# An antibody Fv against an actinomycete carrier domain

The surface this antibody covers is largely helical and rich in charged side chains. It takes in the target's N-terminus and first helix, a short helix and loop just beyond, and a helix near the C-terminus. The target is a carrier domain-containing protein from Actinomycetes. All structures and binding effects here are computed rather than measured, and could be mistaken.

Target: MRNTAEQVRKFIVEDLGWGGSPSELTDNLPLIEKGILDSLGLLSLVTHLENSLGIQVDDRDIVPENLGTLRTIDQYVARKLEEARSQKAASAPM

Starting Fv: VH: QVQLVQSGAEVKKPGSSVKVSCKASGYTFTDYDINWVRQAPGQGLEWMGEIYPGDDYTYYNEKFKAKATITADKSTSTAYMELSSLRSEDTAVYYCARSIDDTRSIILYWGQGTTVTVSS VL: DIQMTQSPSSLSASVGDRVTITCRASQDVFESLNWYQQKPGKAPKLLIYYAKNLQSGVPSRFSGSGSGTDFTFTISSLQPEDIATYFCQQFWDEPLTFGGGTKVEIK

Predicted structure:
């Protein structure tokens, strides 16, 4: 299992160039409301998650309830990873 | 003042179970993760898992997933860890601990520990 | 799982000495590393988070440095109350993992 919140925190600081320190990005901080993730940053984050973690993010899932905080991002990714495992298990040869 | 107070020491026989409690005070219980960490005699620290009481979302170290069940009771501000099918290897001090500022991966406040001894 | 290897496992030093403890991760953990102090019979105490940030109330003689896989914890001038075991802990990936500890004693 991964700590996706820590990976996204690093991504925001290093790849998106956000000027604060990682310790300011607490797990419940509203990233979209505070302007830390604007629409371009959010799409960049989605691309990052898909490439680094191998999940697929539906356009319908790009909402604050899933991606608005580090905590919700972490929980969303955990759900998507579990769905991928379940689909792989269901398609295994019997 | 943030405080985590754990239940007392337990001596258990192999095959039985134990439920360790962790009473939190001095903060809003639902806002911060509670971690569980064990320390076997003469060994280092092992992270067992955590719970966010705000939504009961629980993460487990895969090593302990079949051994431990982590829960929380919001009405009493108390987290619990139940250990099943106890073996002598489960003899350890078990700590509950709270994160620094809703950043769940940095642990600041620790309970006093609960010694669980498993012997015949 | 990310393995954390701490060295030395124990050391003995005089009051006023500079003490250095190292921690190596089996893979890149960037700066996602904490340092804890544990005195006998007590719970661990957070000293340093994110490799180098001193926790509130912790004396300035404690410091941390490093990134990636190699980290250093330093006590600039060892005091009698610093007798303890020190642990590093990575939080880059789950499960969270700790180093084996370094026992520090006074000669």

H: and L: mark the binder's heavy and light chains, and target residues have no prefix. Numbering runs sequentially along each chain, not by an antibody scheme. Each mutant is built on and compared with the baseline, the best design so far.

## H:Y57F + L:W92F

The H:Y57F + L:W92F mutant is predicted to be a stronger binder than the starting design, and becomes the baseline. Both rings keep their partners: H:F57 in CDR-H2 lies against Q75, and L:F92 in CDR-L3 against E6, Q7 and K10. Elsewhere, L:F30 now reaches E14 and P22, L:Y50 reaches S23, and L:D93 leaves R2. The smaller ring at L:92 may let neighbouring loops settle closer, though neither mutation can be credited alone.

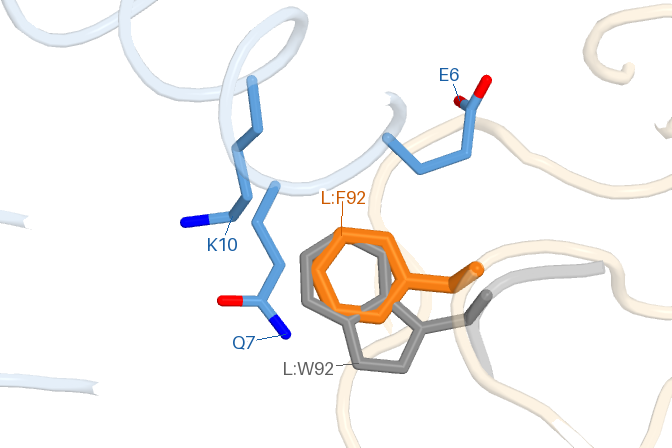
L:W92F beside E6, Q7 and K10, with the old side chain gray, the new one orange and target residues blue. These views use one predicted model apiece and draw its polar contacts as dashes; the text follows the consensus of the predictions, so the two can differ.

## H:R104L + L:D28T

According to the prediction, H:R104L + L:D28T binds far worse than the baseline. H:R104 in CDR-H3 hydrogen-bonds to N3, forms a salt bridge with D74 and holds D27 through its backbone, whereas L:D28 only grazes K10. The mutant cannot be placed reliably on the target, so its contacts are unknown. Losing the arginine's charge and hydrogen bonding is the likelier cause.

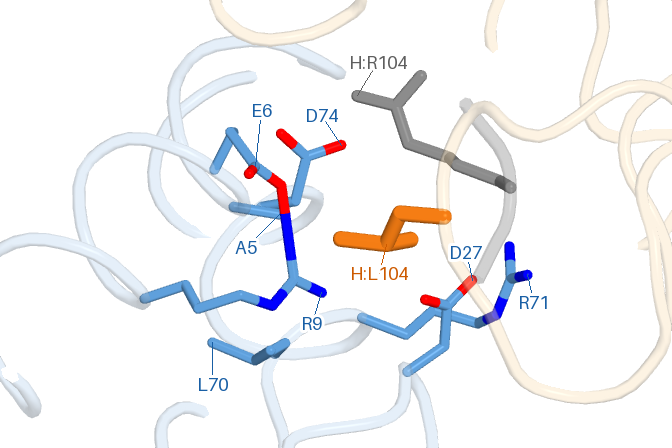
H:R104L with nearby target residues, including D27, R71 and D74.

## L:F30D + L:S32V

As modelled, L:F30D + L:S32V looks like a large step backward. In CDR-L1, L:F30 spreads across K10, V13, E14 and P22, while aspartate keeps only K10, albeit with a salt bridge. Valine still touches E6 but lacks the hydroxyl that bonded to it. One exposed ion pair probably cannot repay the lost packing and hydrogen bond.

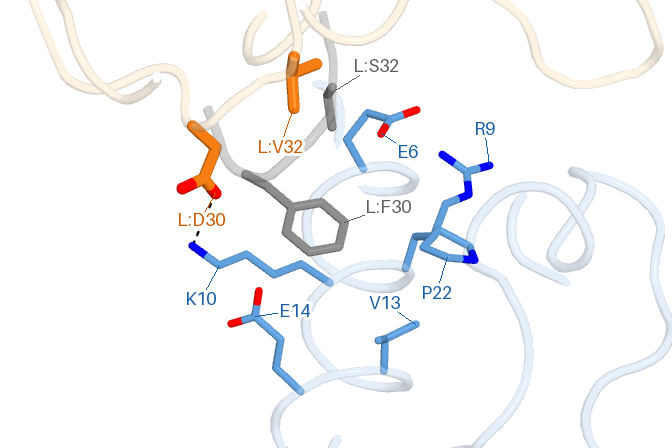
L:F30D + L:S32V among E6, R9, K10, V13, E14 and P22.

## L:F92Y

If you make L:F92Y, predicted binding stays about level, and the baseline stands. Tyrosine covers E6, Q7 and K10 just as phenylalanine does, and L:D93 picks up R2. The added hydroxyl finds no hydrogen-bond partner on the target.

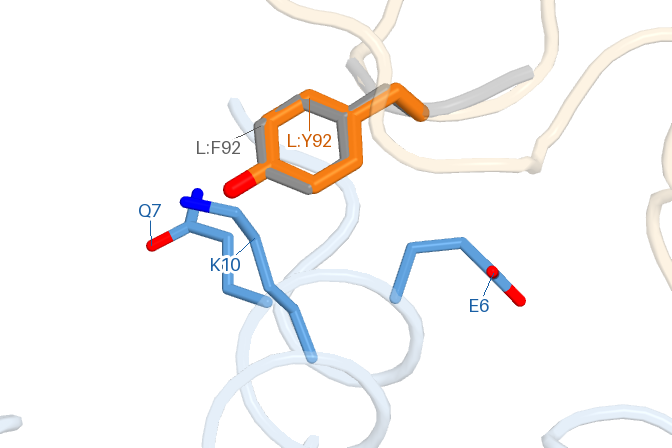
L:F92Y beside E6, Q7 and K10.

## L:Y50S + L:D93Y

With L:Y50S + L:D93Y, computed binding deteriorates sharply. L:Y50 in CDR-L2 hydrogen-bonds to E6 and R9 and rests on P22 and S23; serine keeps none of this, and L:F30 also slips off E14 and P22. The new L:Y93 leans on R2, and the heavy chain gains contacts with R79 and E82, apparently too little to compensate.

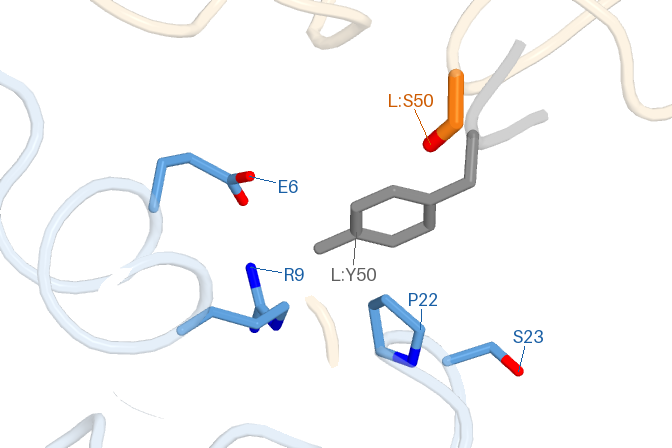
L:Y50S beside E6, R9, P22 and S23.

## L:F30Y + L:Y49F

The L:F30Y + L:Y49F mutant is expected to bind less tightly than the baseline. L:Y30 retains K10 but gives up V13, E14 and P22, while the framework mutation removes only a glancing contact with S23. A hydroxyl at the ring's tip may sit poorly by the nonpolar V13 and P22, although the two mutations are not separated.

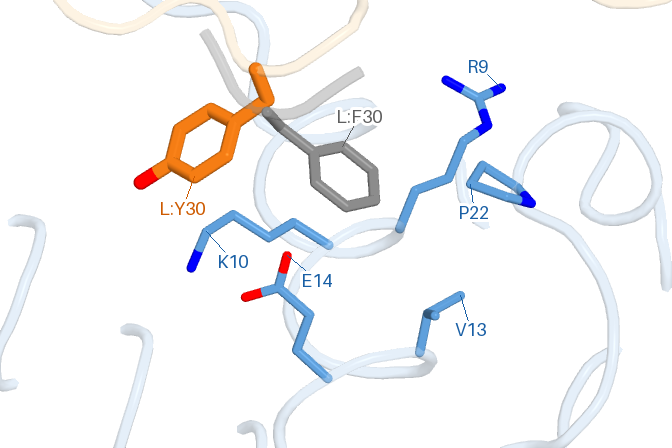
L:F30Y with R9, K10, V13, E14 and P22.

## L:S32N + L:F92Y

L:S32N + L:F92Y is predicted to be a much weaker binder than the baseline. Asparagine preserves the hydrogen bond to E6 but not the packing, L:Y92 holds only Q7, and L:F30 loses E14 and P22. Since L:F92Y alone is neutral, suspicion falls on L:S32N or the combination, perhaps because a larger side chain crowds the fit against the helix.

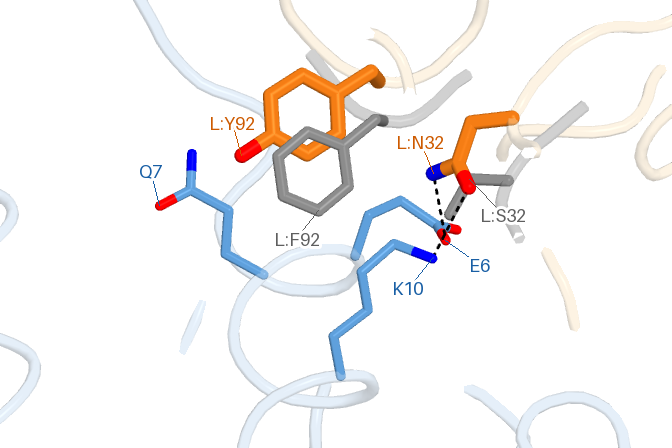
L:S32N + L:F92Y beside E6, Q7 and K10.

## H:D102N

By the prediction, H:D102N binds much as the baseline does, and it is not kept. The CDR-H3 aspartate makes a web of hydrogen bonds with T26, D27 and N28, of which asparagine retains just the backbone pairing with D27. Those polar contacts may earn little more than they cost in displaced water.

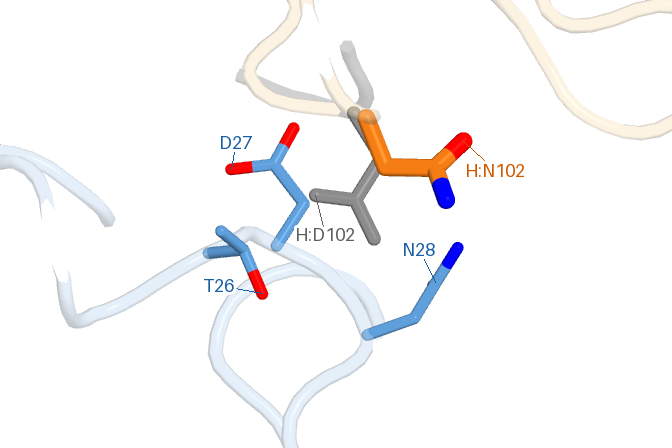
H:D102N beside T26, D27 and N28.

## L:Y49M + L:F92W

L:Y49M + L:F92W looks like a step backward in the model. Methionine loses the faint touch on S23, while tryptophan keeps E6, Q7 and K10 and adds a backbone hydrogen bond to Q7. However, L:F30 comes off E14 and P22, contacts it also lacks in the starting design with L:W92. That hints at interference from the bulky ring, without clearing L:Y49M.

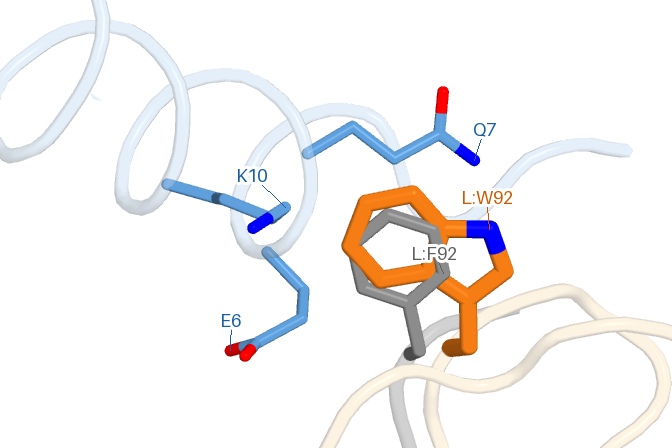
L:F92W beside E6, Q7 and K10.

## L:E94D

Make L:E94D and modelled binding stays put, as does the baseline. In CDR-L3, glutamate lies against M1, and the shorter aspartate touches R2 and N3 as well. The charge is the same, and the wider contact with the N-terminus seems to add little.

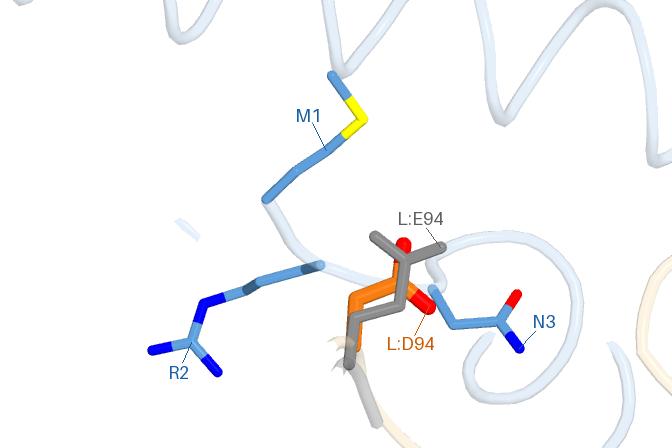
L:E94D beside M1, R2 and N3.

## H:D102N + L:F91L

For H:D102N + L:F91L, predicted binding persists essentially unchanged, and neither mutation is adopted. H:N102 gives up the bonds to T26, D27 and N28 and merely brushes D27. L:L91 loses the backbone bond to N3 and scarcely reaches E6. The contacts do not explain why so much loss is tolerated.

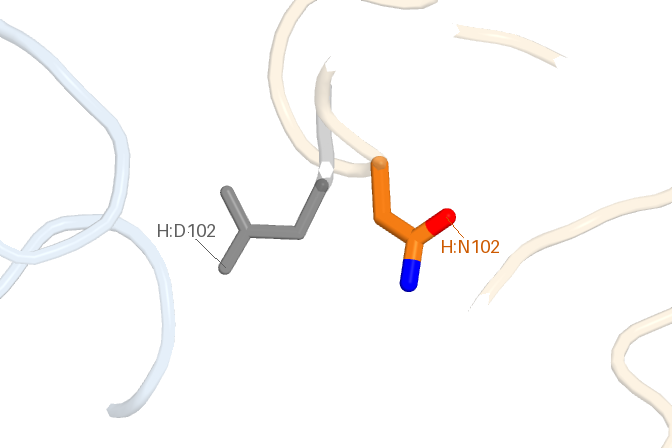
H:D102N, with the old binder laid onto the new pose and no target residue near enough to draw.

## L:Y50W + L:F91Y

We would expect L:Y50W + L:F91Y to bind less tightly than the baseline. L:Y91 reproduces the old contacts with N3 and E6. L:W50 covers R9, P22 and S23 but loses the hydrogen bonds to E6 and R9, suggesting that this site wants tyrosine's hydroxyl as well as a ring.

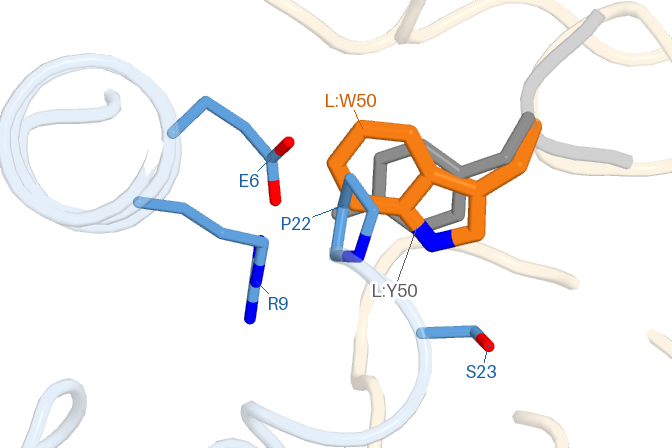
L:Y50W beside E6, R9, P22 and S23.

## H:D102S + L:D28H

H:D102S + L:D28H is computed to be about equal to the baseline in binding, and is set aside. Serine trades T26 and N28 for hydrogen bonds with D27 and R71, while histidine only skims K10 and E14. The pose shifts: CDR-H3 gains packing against D27 and A5, but H:D33 and H:Y52 lose their hold on R71, and H:Y59 its bond to D74. Gains and losses seem to cancel.

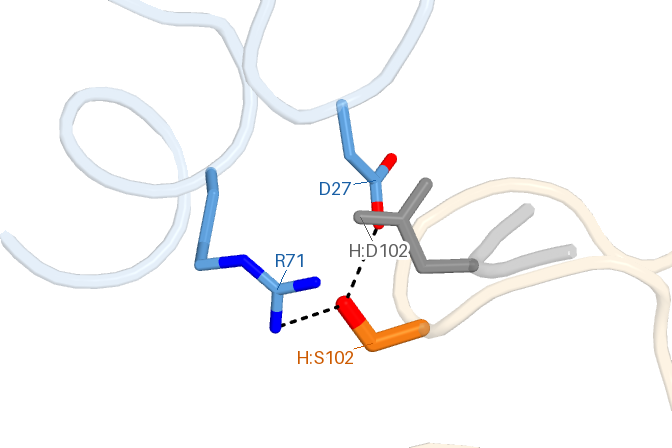
H:D102S beside D27 and R71, with the old binder laid onto the new pose.

## L:F30W

According to the prediction, L:F30W binds better than the baseline, which it replaces. The indole keeps K10, V13, E14 and P22, extends to R9 and hydrogen-bonds to E14. Tryptophan probably suits this patch because its broad face covers nonpolar residues and the aliphatic stems of charged ones, while its NH can serve a carboxylate.

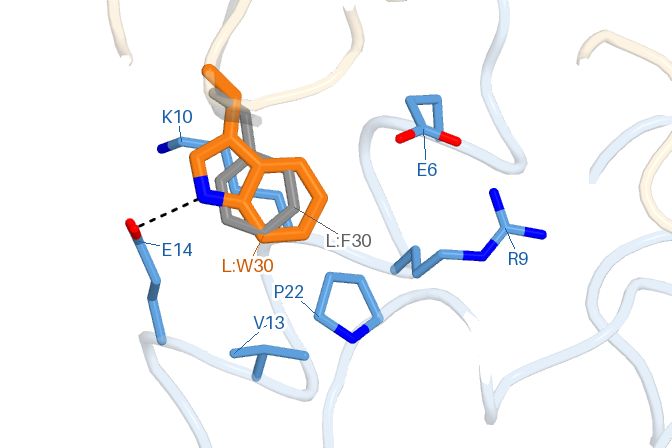
L:F30W among E6, R9, K10, V13, E14 and P22.

## L:E94D on the L:W30 background

L:E94D on this baseline looks like a wash in the prediction, so glutamate stays. Both acids contact M1, R2 and N3. With aspartate, the backbone pairing with M1 and the salt bridge from H:R104 to D74 disappear, at no evident cost.

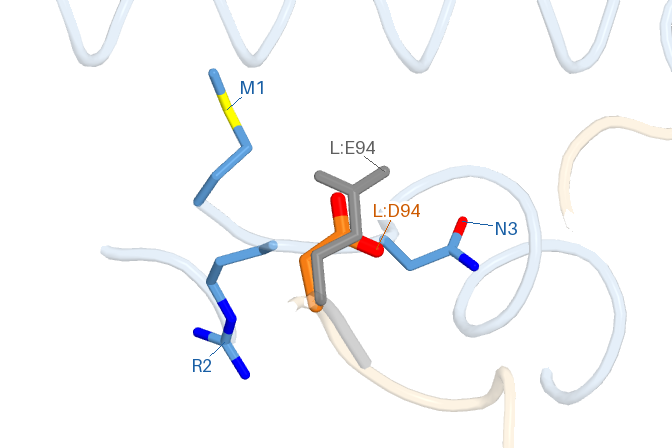
L:E94D with M1, R2 and N3.

## L:D93W + L:E94R

If you make L:D93W + L:E94R, predicted binding goes up, and both mutations join the baseline. Tryptophan exchanges aspartate's hydrogen bonds to the backbone of R2 and N3 for packing against M1 and R2. Arginine keeps the backbone pairing with M1 and the contact with N3, and forms a salt bridge with D74, while H:Y59 gains A78. Covering the N-terminus and facing D74 with a positive charge are both plausible benefits, but their shares are unknown.

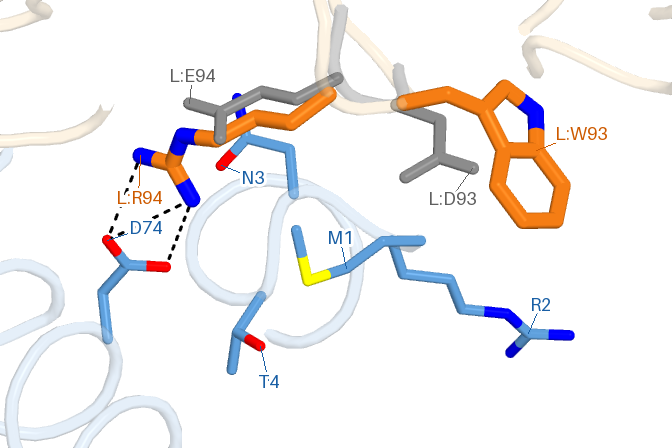
L:D93W + L:E94R among M1, R2, N3, T4 and D74.

## L:Y50G + L:F91L

With L:Y50G + L:F91L, modelled binding deteriorates relative to the baseline. Leucine preserves the contacts with N3 and E6 here, but glycine abandons everything L:Y50 does at E6, R9, P22 and S23. The missing tyrosine is the likelier cause, particularly as L:F91L is tolerated alongside H:D102N.

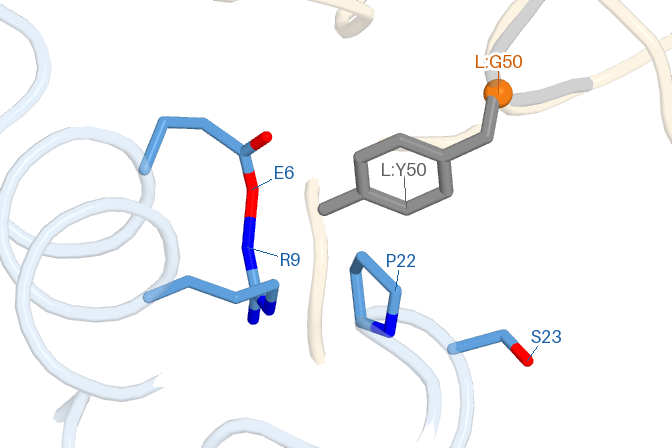
L:Y50G beside E6, R9, P22 and S23.

## The accumulated mutations

The best design carries H:Y57F + L:F30W + L:W92F + L:D93W + L:E94R and is predicted to bind far better than the start.

Final Fv: VH: QVQLVQSGAEVKKPGSSVKVSCKASGYTFTDYDINWVRQAPGQGLEWMGEIYPGDDFTYYNEKFKAKATITADKSTSTAYMELSSLRSEDTAVYYCARSIDDTRSIILYWGQGTTVTVSS VL: DIQMTQSPSSLSASVGDRVTITCRASQDVWESLNWYQQKPGKAPKLLIYYAKNLQSGVPSRFSGSGSGTDFTFTISSLQPEDIATYFCQQFFWRPLTFGGGTKVEIK

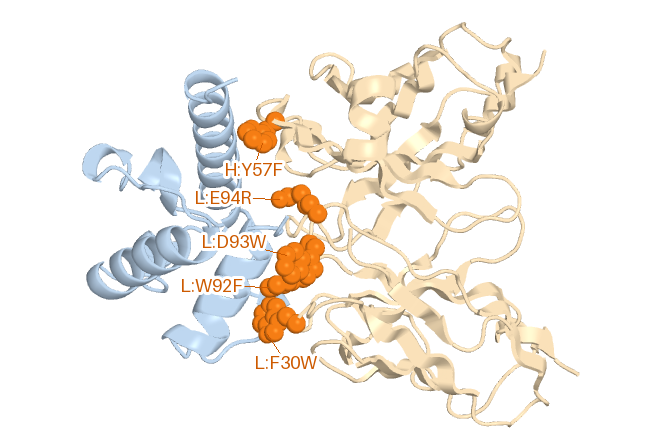
The whole final complex, with the target pale blue, the binder pale orange and side chains that differ from the start as orange spheres.

## What this target wants

Along the first helix, the predictions favor aromatic rings with well-placed polar groups: tryptophan at L:30 over V13, E14 and P22, and tyrosine at L:50 bonding to E6 and R9. They also favor a small serine at L:32 and phenylalanine or tyrosine at L:92. Near the N-terminus and D74, they prefer L:W93 paired with L:R94. On the heavy chain, H:R104 appears to anchor the acidic D27 and D74, while the CDR-H2 rings cover R71, Q75 and A78.

The changes to avoid, all inferred from double mutants, are replacing L:Y50, removing the charge at H:104, enlarging L:S32, putting aspartate or tyrosine at L:30, and possibly restoring tryptophan at L:92. By contrast, H:D102 accepts asparagine or serine despite its many hydrogen bonds, so a well-connected residue need not be one that predicted binding depends on.